# Nanobody variants against a bacterial XRE family transcriptional regulator

The nanobody covers a mostly helical surface of a bacterial XRE family transcriptional regulator. Acidic and basic side chains lie close together on these helices, bordered by short loops. All structures and effects on binding described here are computed, not measured.

Target sequence: MSKPNPIPIRLKEARKRANMTQKELGIRIGMDQSSASSRMNHYEKDRHTPDVQTLQRMADELGVPLNYFFCENTESAELACLISRLSTEEKQKLIEQLNK

Starting nanobody: QVQLQESGGGLVQPGGSLRLSCAASGFTYDNYYDSWVRQAPGEGREWVSDINLKYGTTFYADSVKGRFTIARDNVKNTLYLLMDSLKSDDTAVYYCARSLGAGFIKVNFGPAHWGQGTQVTVSS

Predicted complex (target, then binder):
Amino acid sequence: MSKPNPIPIRLKEARKRANMTQKELGIRIGMDQSSASSRMNHYEKDRHTPDVQTLQRMADELGVPLNYFFCENTESAELACLISRLSTEEKQKLIEQLNK
Amino acid sequence: QVQLQESGGGLVQPGGSLRLSCAASGFTYDNYYDSWVRQAPGEGREWVSDINLKYGTTFYADSVKGRFTIARDNVKNTLYLLMDSLKSDDTAVYYCARSLGAGFIKVNFGPAHWGQGTQVTVSS
């Protein structure tokens, strides 16, 4: 119930991994150059929560799946990224392996 | 097995133009970034331009804005870089790359798929 919102942590993590500033990411998702840095900082400080469309746009820019932003811990976030890169066949094989 | 193959490089005079091509094959995803990255002699790699295949948005390094145009032909699965008003500073090996996100080119050279490169030489 008092668990922190994972979106700010995941956003900062993915952005830093991509070696982007807050301003750079904001501009890439269509924010105005004059407000991009402050608007992105508000997301990372949990002062505003992006809507799903904005999260999807950020996911696409950062090369992470949308569900990455909702992962409560680092292990789940890494798994989300790895799984998203698998082919349909590879995902099917993994599902079979995990159901054993 | 995924492949990227660059072509179209060559020797050109200052002020000249070239069109680079990068043919892609073997890819099964449709949510990629296609990028051009160059490496001048004795220099590190420099990001030049990218295009998001899902949204069609393009971005350019300041050093090439207004002179270079990145384009994508989805039918031929081919990436282009149209280079106009070439300068000696543009001399480099040009690589195309395909990645899941723009940042992966800058940070994560391994996960991106890279072509072999094509030489562009601008000299009088």

Numbering runs sequentially along each chain and follows no antibody scheme. At the start, N31 and Y33 in the binder's CDR1 hydrogen-bond to target D60 and E61, respectively. In CDR2, D50 and F59 meet target R28, K54 pairs with target D60, and Y55 lies against target R57 and D60. CDR3 reaches target N19, G63 and the backbone of E61. This design is the first running best.

## Trial 1: L100I and G101D

With L100I and G101D in CDR3, predicted affinity falls sharply. Binder L100 only grazes target D60, G63 and R85, while G101 skims the target's D60 to G63 stretch. The variant has no reliable pose. An aspartate may crowd this spot and repel the nearby acids, but the effects of the two changes cannot be separated.

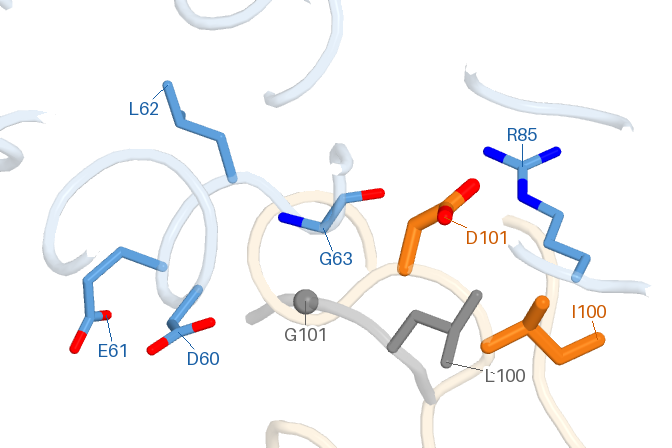
L100I and G101D are laid onto the earlier pose, with old side chains gray, new ones orange and target D60, E61, L62, G63 and R85 blue. These views use one predicted model apiece and draw its polar contacts as dashes; the text counts only contacts that most of the models share.

## Trial 2: D50S and F104L

D50S in CDR2 comes with F104L in CDR3, and predicted affinity falls steeply. Serine cannot keep the salt bridge from binder D50 to target R28, and leucine replaces the ring resting on target G63. Either loss could matter, and the variant's placement is too uncertain to show new contacts.

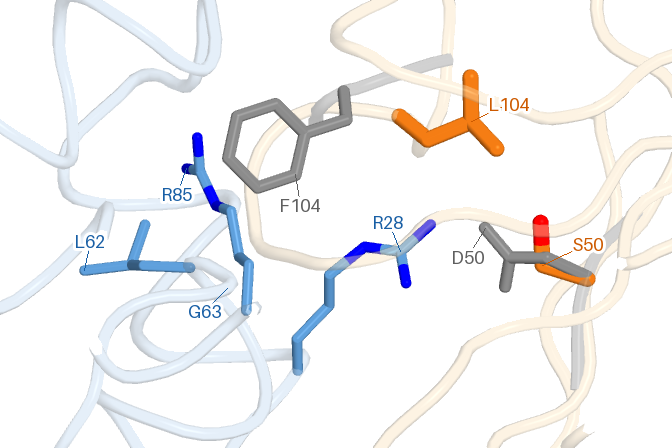
D50S and F104L are overlaid on the earlier pose beside target R28, L62, G63 and R85.

## Trial 3: Y29S and G101D

When Y29S in CDR1 accompanies G101D, predicted affinity falls far below the running best. Binder Y29 only brushes target R85 beforehand, and no dependable pose emerges afterward. Both variants carrying G101D fare badly, which casts suspicion on an acid beside target D60 and E61, though neither isolates it.

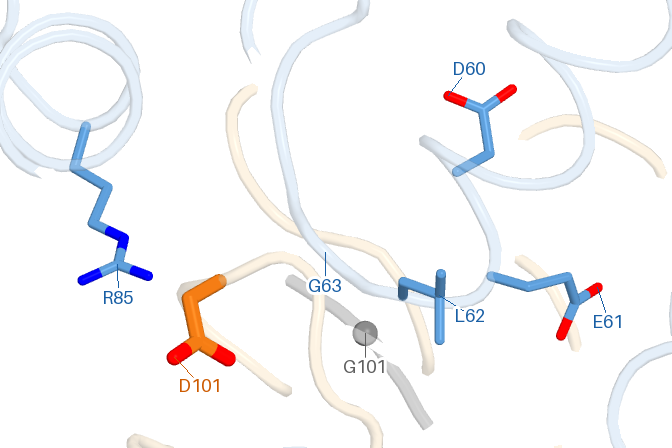
G101D is placed on the earlier pose near target D60, E61, L62, G63 and R85.

## Trial 4: Y33H and V107A

With Y33H in CDR1 and V107A in CDR3, predicted affinity rises greatly. Histidine keeps the tyrosine's hydrogen bond and packing with target E61, and binder N52 gains a hydrogen bond to that glutamate. Alanine lies against target A18, where valine touched target N19. The smaller side chains may let the loops settle closer, though neither earns the credit alone. Both changes are carried forward.

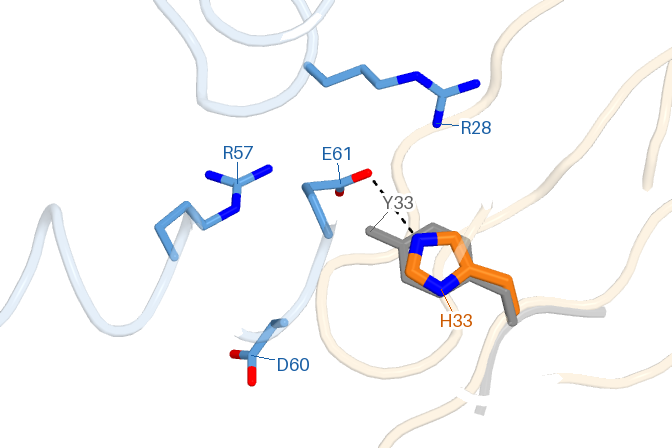
Y33H is shown with target R28, R57, D60 and E61.

## Trial 5: F104V

Under F104V in CDR3, predicted affinity falls. The phenylalanine spans target G63 and R85, whereas valine makes no lasting contact. Binder N31 also loses its packing on target D60, and binder Y55 its hydrogen bond there. A short, branched side chain probably lacks the reach to support this part of the interface.

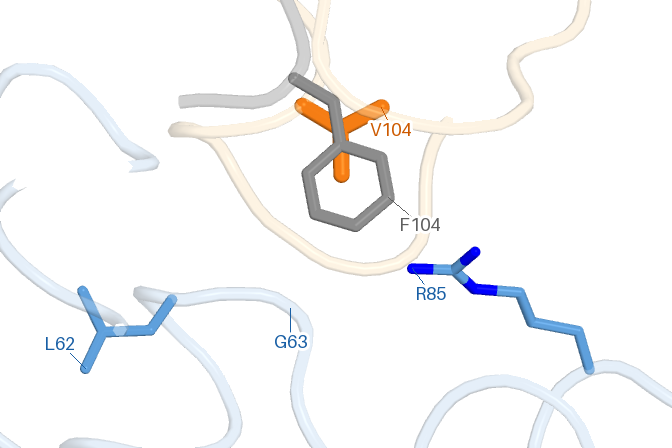
F104V appears beside target L62, G63 and R85.

## Trial 6: D50R

D50R reverses a charge in CDR2, and predicted affinity falls sharply. The aspartate forms a salt bridge with target R28, while the arginine variant cannot be placed reliably. Swapping an attractive pair for two bulky, positive side chains is the likely cause.

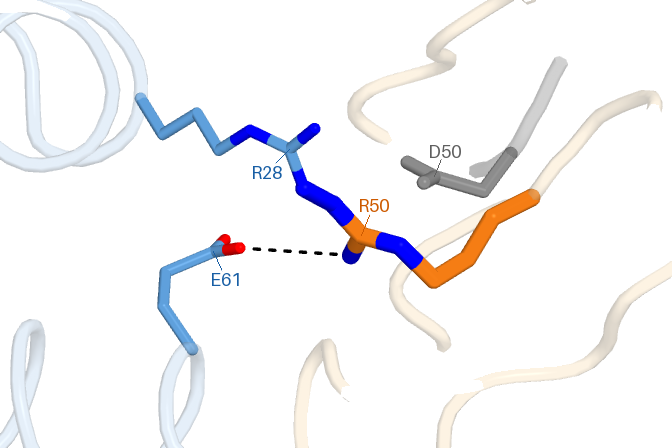
D50R is shown with target R28 and E61.

## Trial 7: Y29F and F104I

Y29F and F104I are made together, and predicted affinity falls. Without its hydroxyl, binder position 29 loses a hydrogen bond to the backbone of target R85. Isoleucine at 104 still touches target G63 but no longer R85. Binder G103 gains a backbone hydrogen bond with target E61, but binder N31, K54 and Y55 each lose an interaction with target D60. Either change could be responsible.

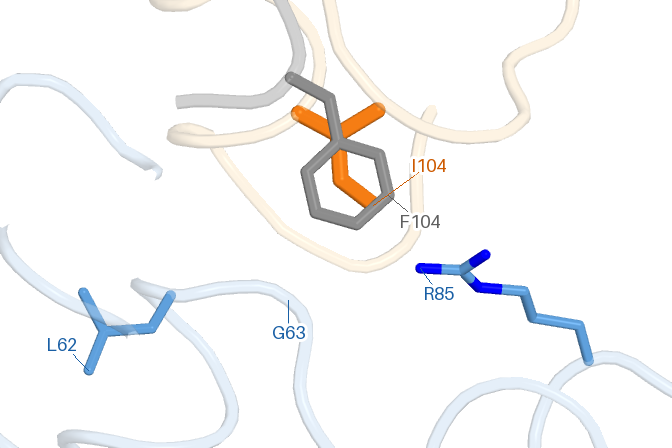
F104I is drawn near target L62, G63 and R85.

## Trial 8: H33Y and K106R

With H33Y in CDR1 and K106R in CDR3, predicted affinity falls. Tyrosine bonds to and rests on target E61 as histidine does. Arginine, like lysine, forms a salt bridge with target E24 while sitting near the positive target R28. These unchanged contacts do not explain the result.

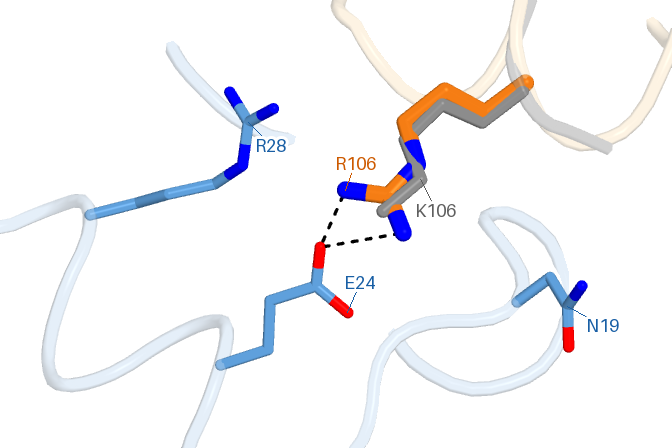
K106R is shown among target N19, E24 and R28.

## Trial 9: G101S

G101S adds a small polar side chain to CDR3, and predicted affinity rises. Where glycine makes only glancing contact, serine hydrogen-bonds to the backbone of target E61 and packs against target L62. Binder A102 gives up its backbone bond to target E61, and binder F104 shifts from target G63 and R85 to A18. Serine seems small enough to fit while anchoring the loop. The change joins the running best.

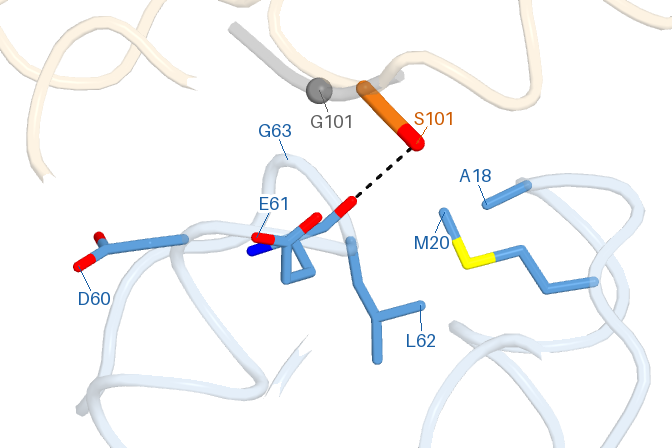
G101S is shown with target A18, M20, D60, E61, L62 and G63.

## Trial 10: T57S and S101G

When T57S in CDR2 is paired with S101G, predicted affinity falls. Binder position 57 stays at the fringe of the interface with either residue. Glycine surrenders the serine's contacts with target E61 and L62, and CDR3 largely returns to its earlier arrangement. Given trial 9, losing the serine is the likelier cause, although T57S may contribute.

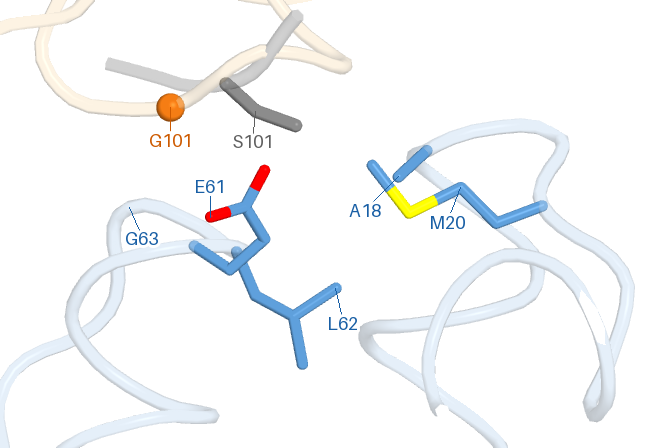
S101G appears with target A18, M20, E61, L62 and G63.

## Trial 11: K106Y

With K106Y in CDR3, predicted affinity falls. Tyrosine removes a positive charge near target R28 and leans on target N19. Binder L100 and A102 gain contacts, but S101 loses its hold on target E61 and L62, and binder F104 leaves target A18. The rearrangement may cost more than the relief of repulsion returns.

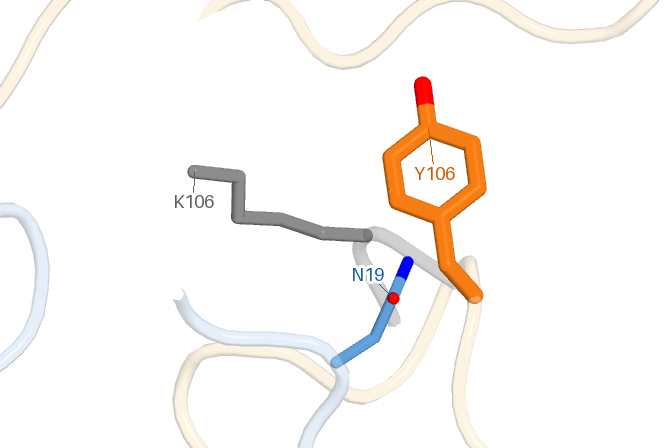
K106Y is shown beside target N19, with the old binder laid onto the new pose.

## Trial 12: A107Q

After A107Q in CDR3, predicted affinity holds about level. Glutamine keeps the packing that alanine now has on target N19 and adds a hydrogen bond to it. The cost of ordering and desolvating a longer polar side chain may offset that bond. The running best keeps alanine.

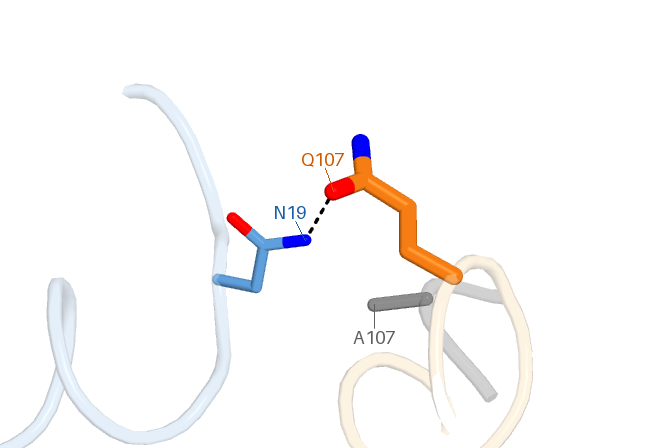
A107Q is drawn next to target N19.

## Trial 13: H33R

H33R puts arginine in CDR1, and predicted affinity falls a long way. Histidine lies against target E61 and hydrogen-bonds to the backbone of target D60. Arginine makes a salt bridge with E61 instead, but also approaches target R28, and CDR3 packing shifts. Repulsion and extra length plausibly outweigh the new charge pair.

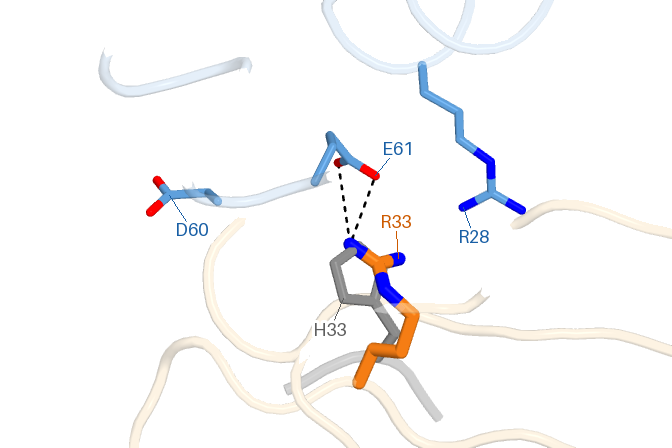
H33R is shown with target R28, D60 and E61.

## Trial 14: I105V

With I105V in CDR3, predicted affinity rises. Neither side chain keeps steady contact with the target. Elsewhere, the backbones of binder G103 and F109 gain hydrogen bonds to target N19, and binder L100 settles against target R85. The benefit therefore appears indirect, perhaps through the shape of the loop. Valine is carried forward.

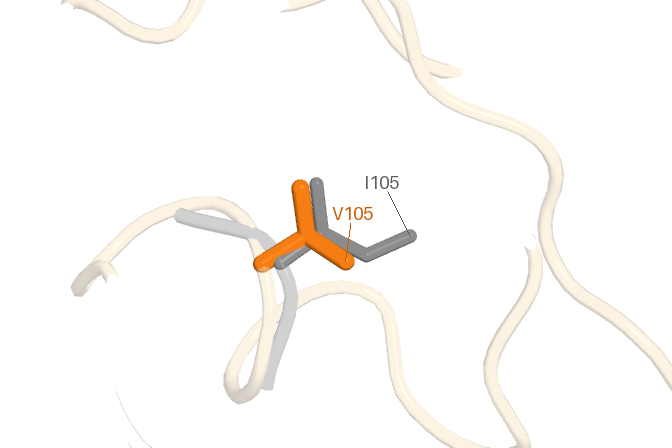
I105V is shown with no target residue close enough to draw.

## Trial 15: N52R

Under N52R in CDR2, predicted affinity falls steeply. The asparagine's hydrogen bond to target E61 gives way to a salt bridge and packing. Meanwhile binder Y29 and G103 lose their hydrogen bonds to target R85 and N19, and binder Y55 comes off target R57. Making room for arginine probably disturbs the wider interface.

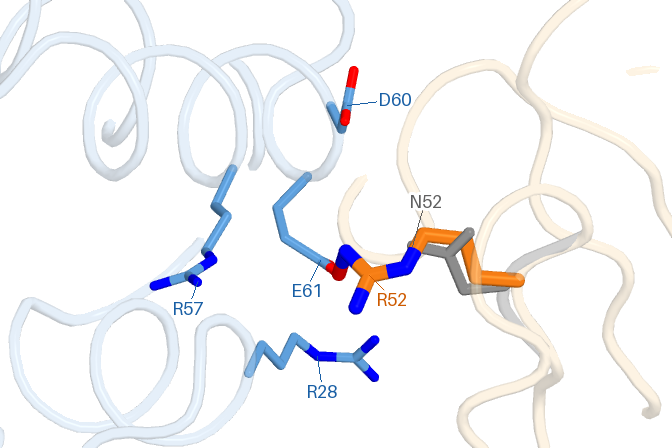
N52R appears among target R28, R57, D60 and E61.

## Trial 16: Y55K

Y55K in CDR2 leaves predicted affinity essentially unchanged. Tyrosine covers target R57 and D60 and hydrogen-bonds to the latter, whereas lysine only brings a like charge near R57. The contacts do not explain why this is tolerated. Tyrosine stays in the running best.

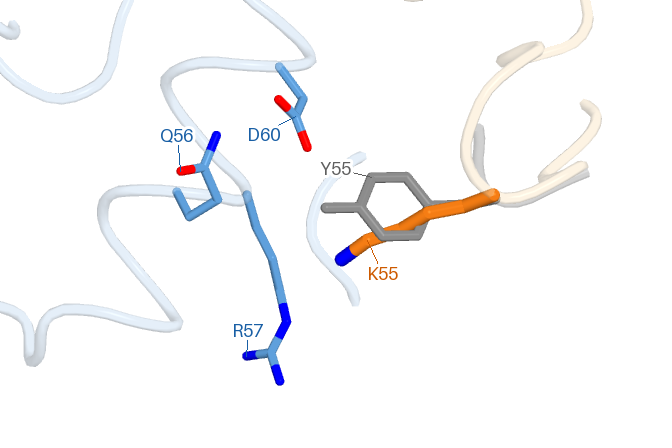
Y55K is shown beside target Q56, R57 and D60.

## Trial 17: K106R

With K106R alone, predicted affinity stays about the same. Both residues pair with target E24 and sit near target R28, although binder Y29 loses its bond to the backbone of target R85. This points to H33Y as the cause of the fall in trial 8, with the caution that the surrounding design now differs. Lysine is retained.

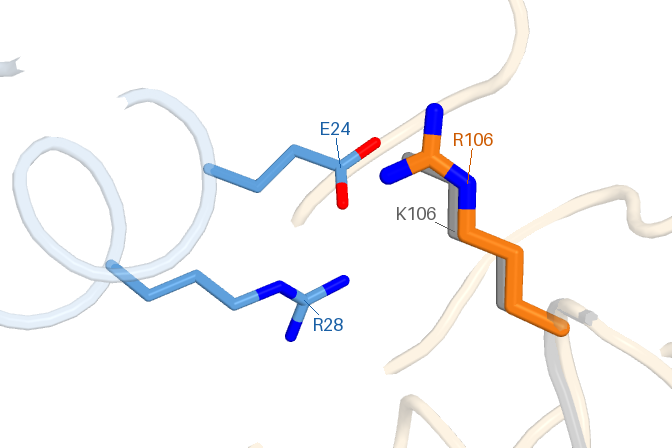
K106R is drawn with target E24 and R28.

## Trial 18: Y29L

Y29L replaces a ring in CDR1, and predicted affinity is little changed. Tyrosine rests on target R85 and hydrogen-bonds to its backbone, while leucine has no persistent contact. That interaction seems dispensable here, and the running best stands.

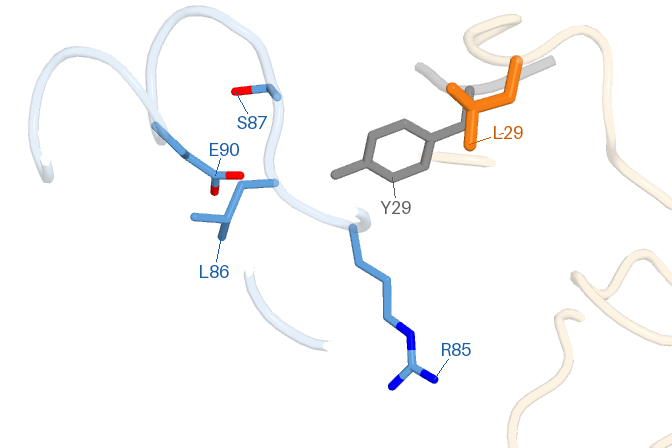
Y29L is shown near target R85, L86, S87 and E90.

## The best design and what the target wants

The best design overall is the variant from trial 14, carrying Y33H, G101S, I105V and V107A. Its predicted affinity is far above that of the start, and its interface is modelled with confidence.

Final nanobody: QVQLQESGGGLVQPGGSLRLSCAASGFTYDNYHDSWVRQAPGEGREWVSDINLKYGTTFYADSVKGRFTIARDNVKNTLYLLMDSLKSDDTAVYYCARSLSAGFVKANFGPAHWGQGTQVTVSS

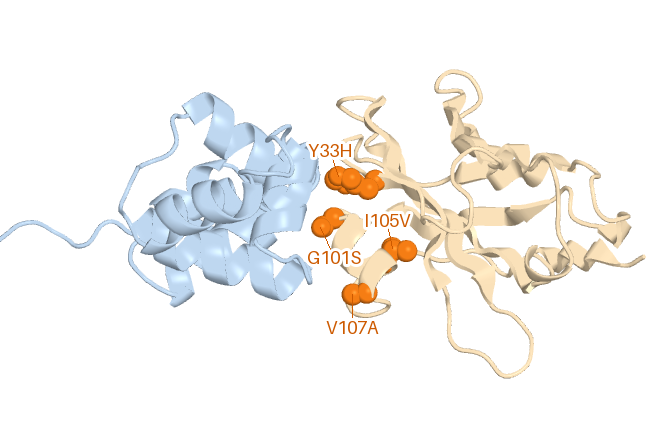
The whole final complex has the target in pale blue and the binder in pale orange, with side chains that differ from the start as orange spheres.

The predictions favor compact polar side chains around target E61: binder H33 packing against it, N52 hydrogen-bonding to it and S101 reaching its backbone. Opposite target R28 they favor an acid at binder position 50, with F59 packing alongside. Binder K54 pairs with target D60, though no trial varies it.

In CDR3, they prefer phenylalanine at 104 to smaller aliphatic residues, and valine to isoleucine at 105, where the change accompanies backbone hydrogen bonds to target N19. Either lysine or arginine serves at binder position 106, near target E24, and either alanine or glutamine at 107. The binder's tyrosines at 29 and 55 appear less critical, accepting leucine and lysine, respectively.

The predictions argue against arginine at binder positions 33, 50 and 52, tyrosine at 106 and probably aspartate at 101. Around target E61, with R28 close by, they favor a side chain that fits and preserves neighboring contacts over a longer one that adds a salt bridge.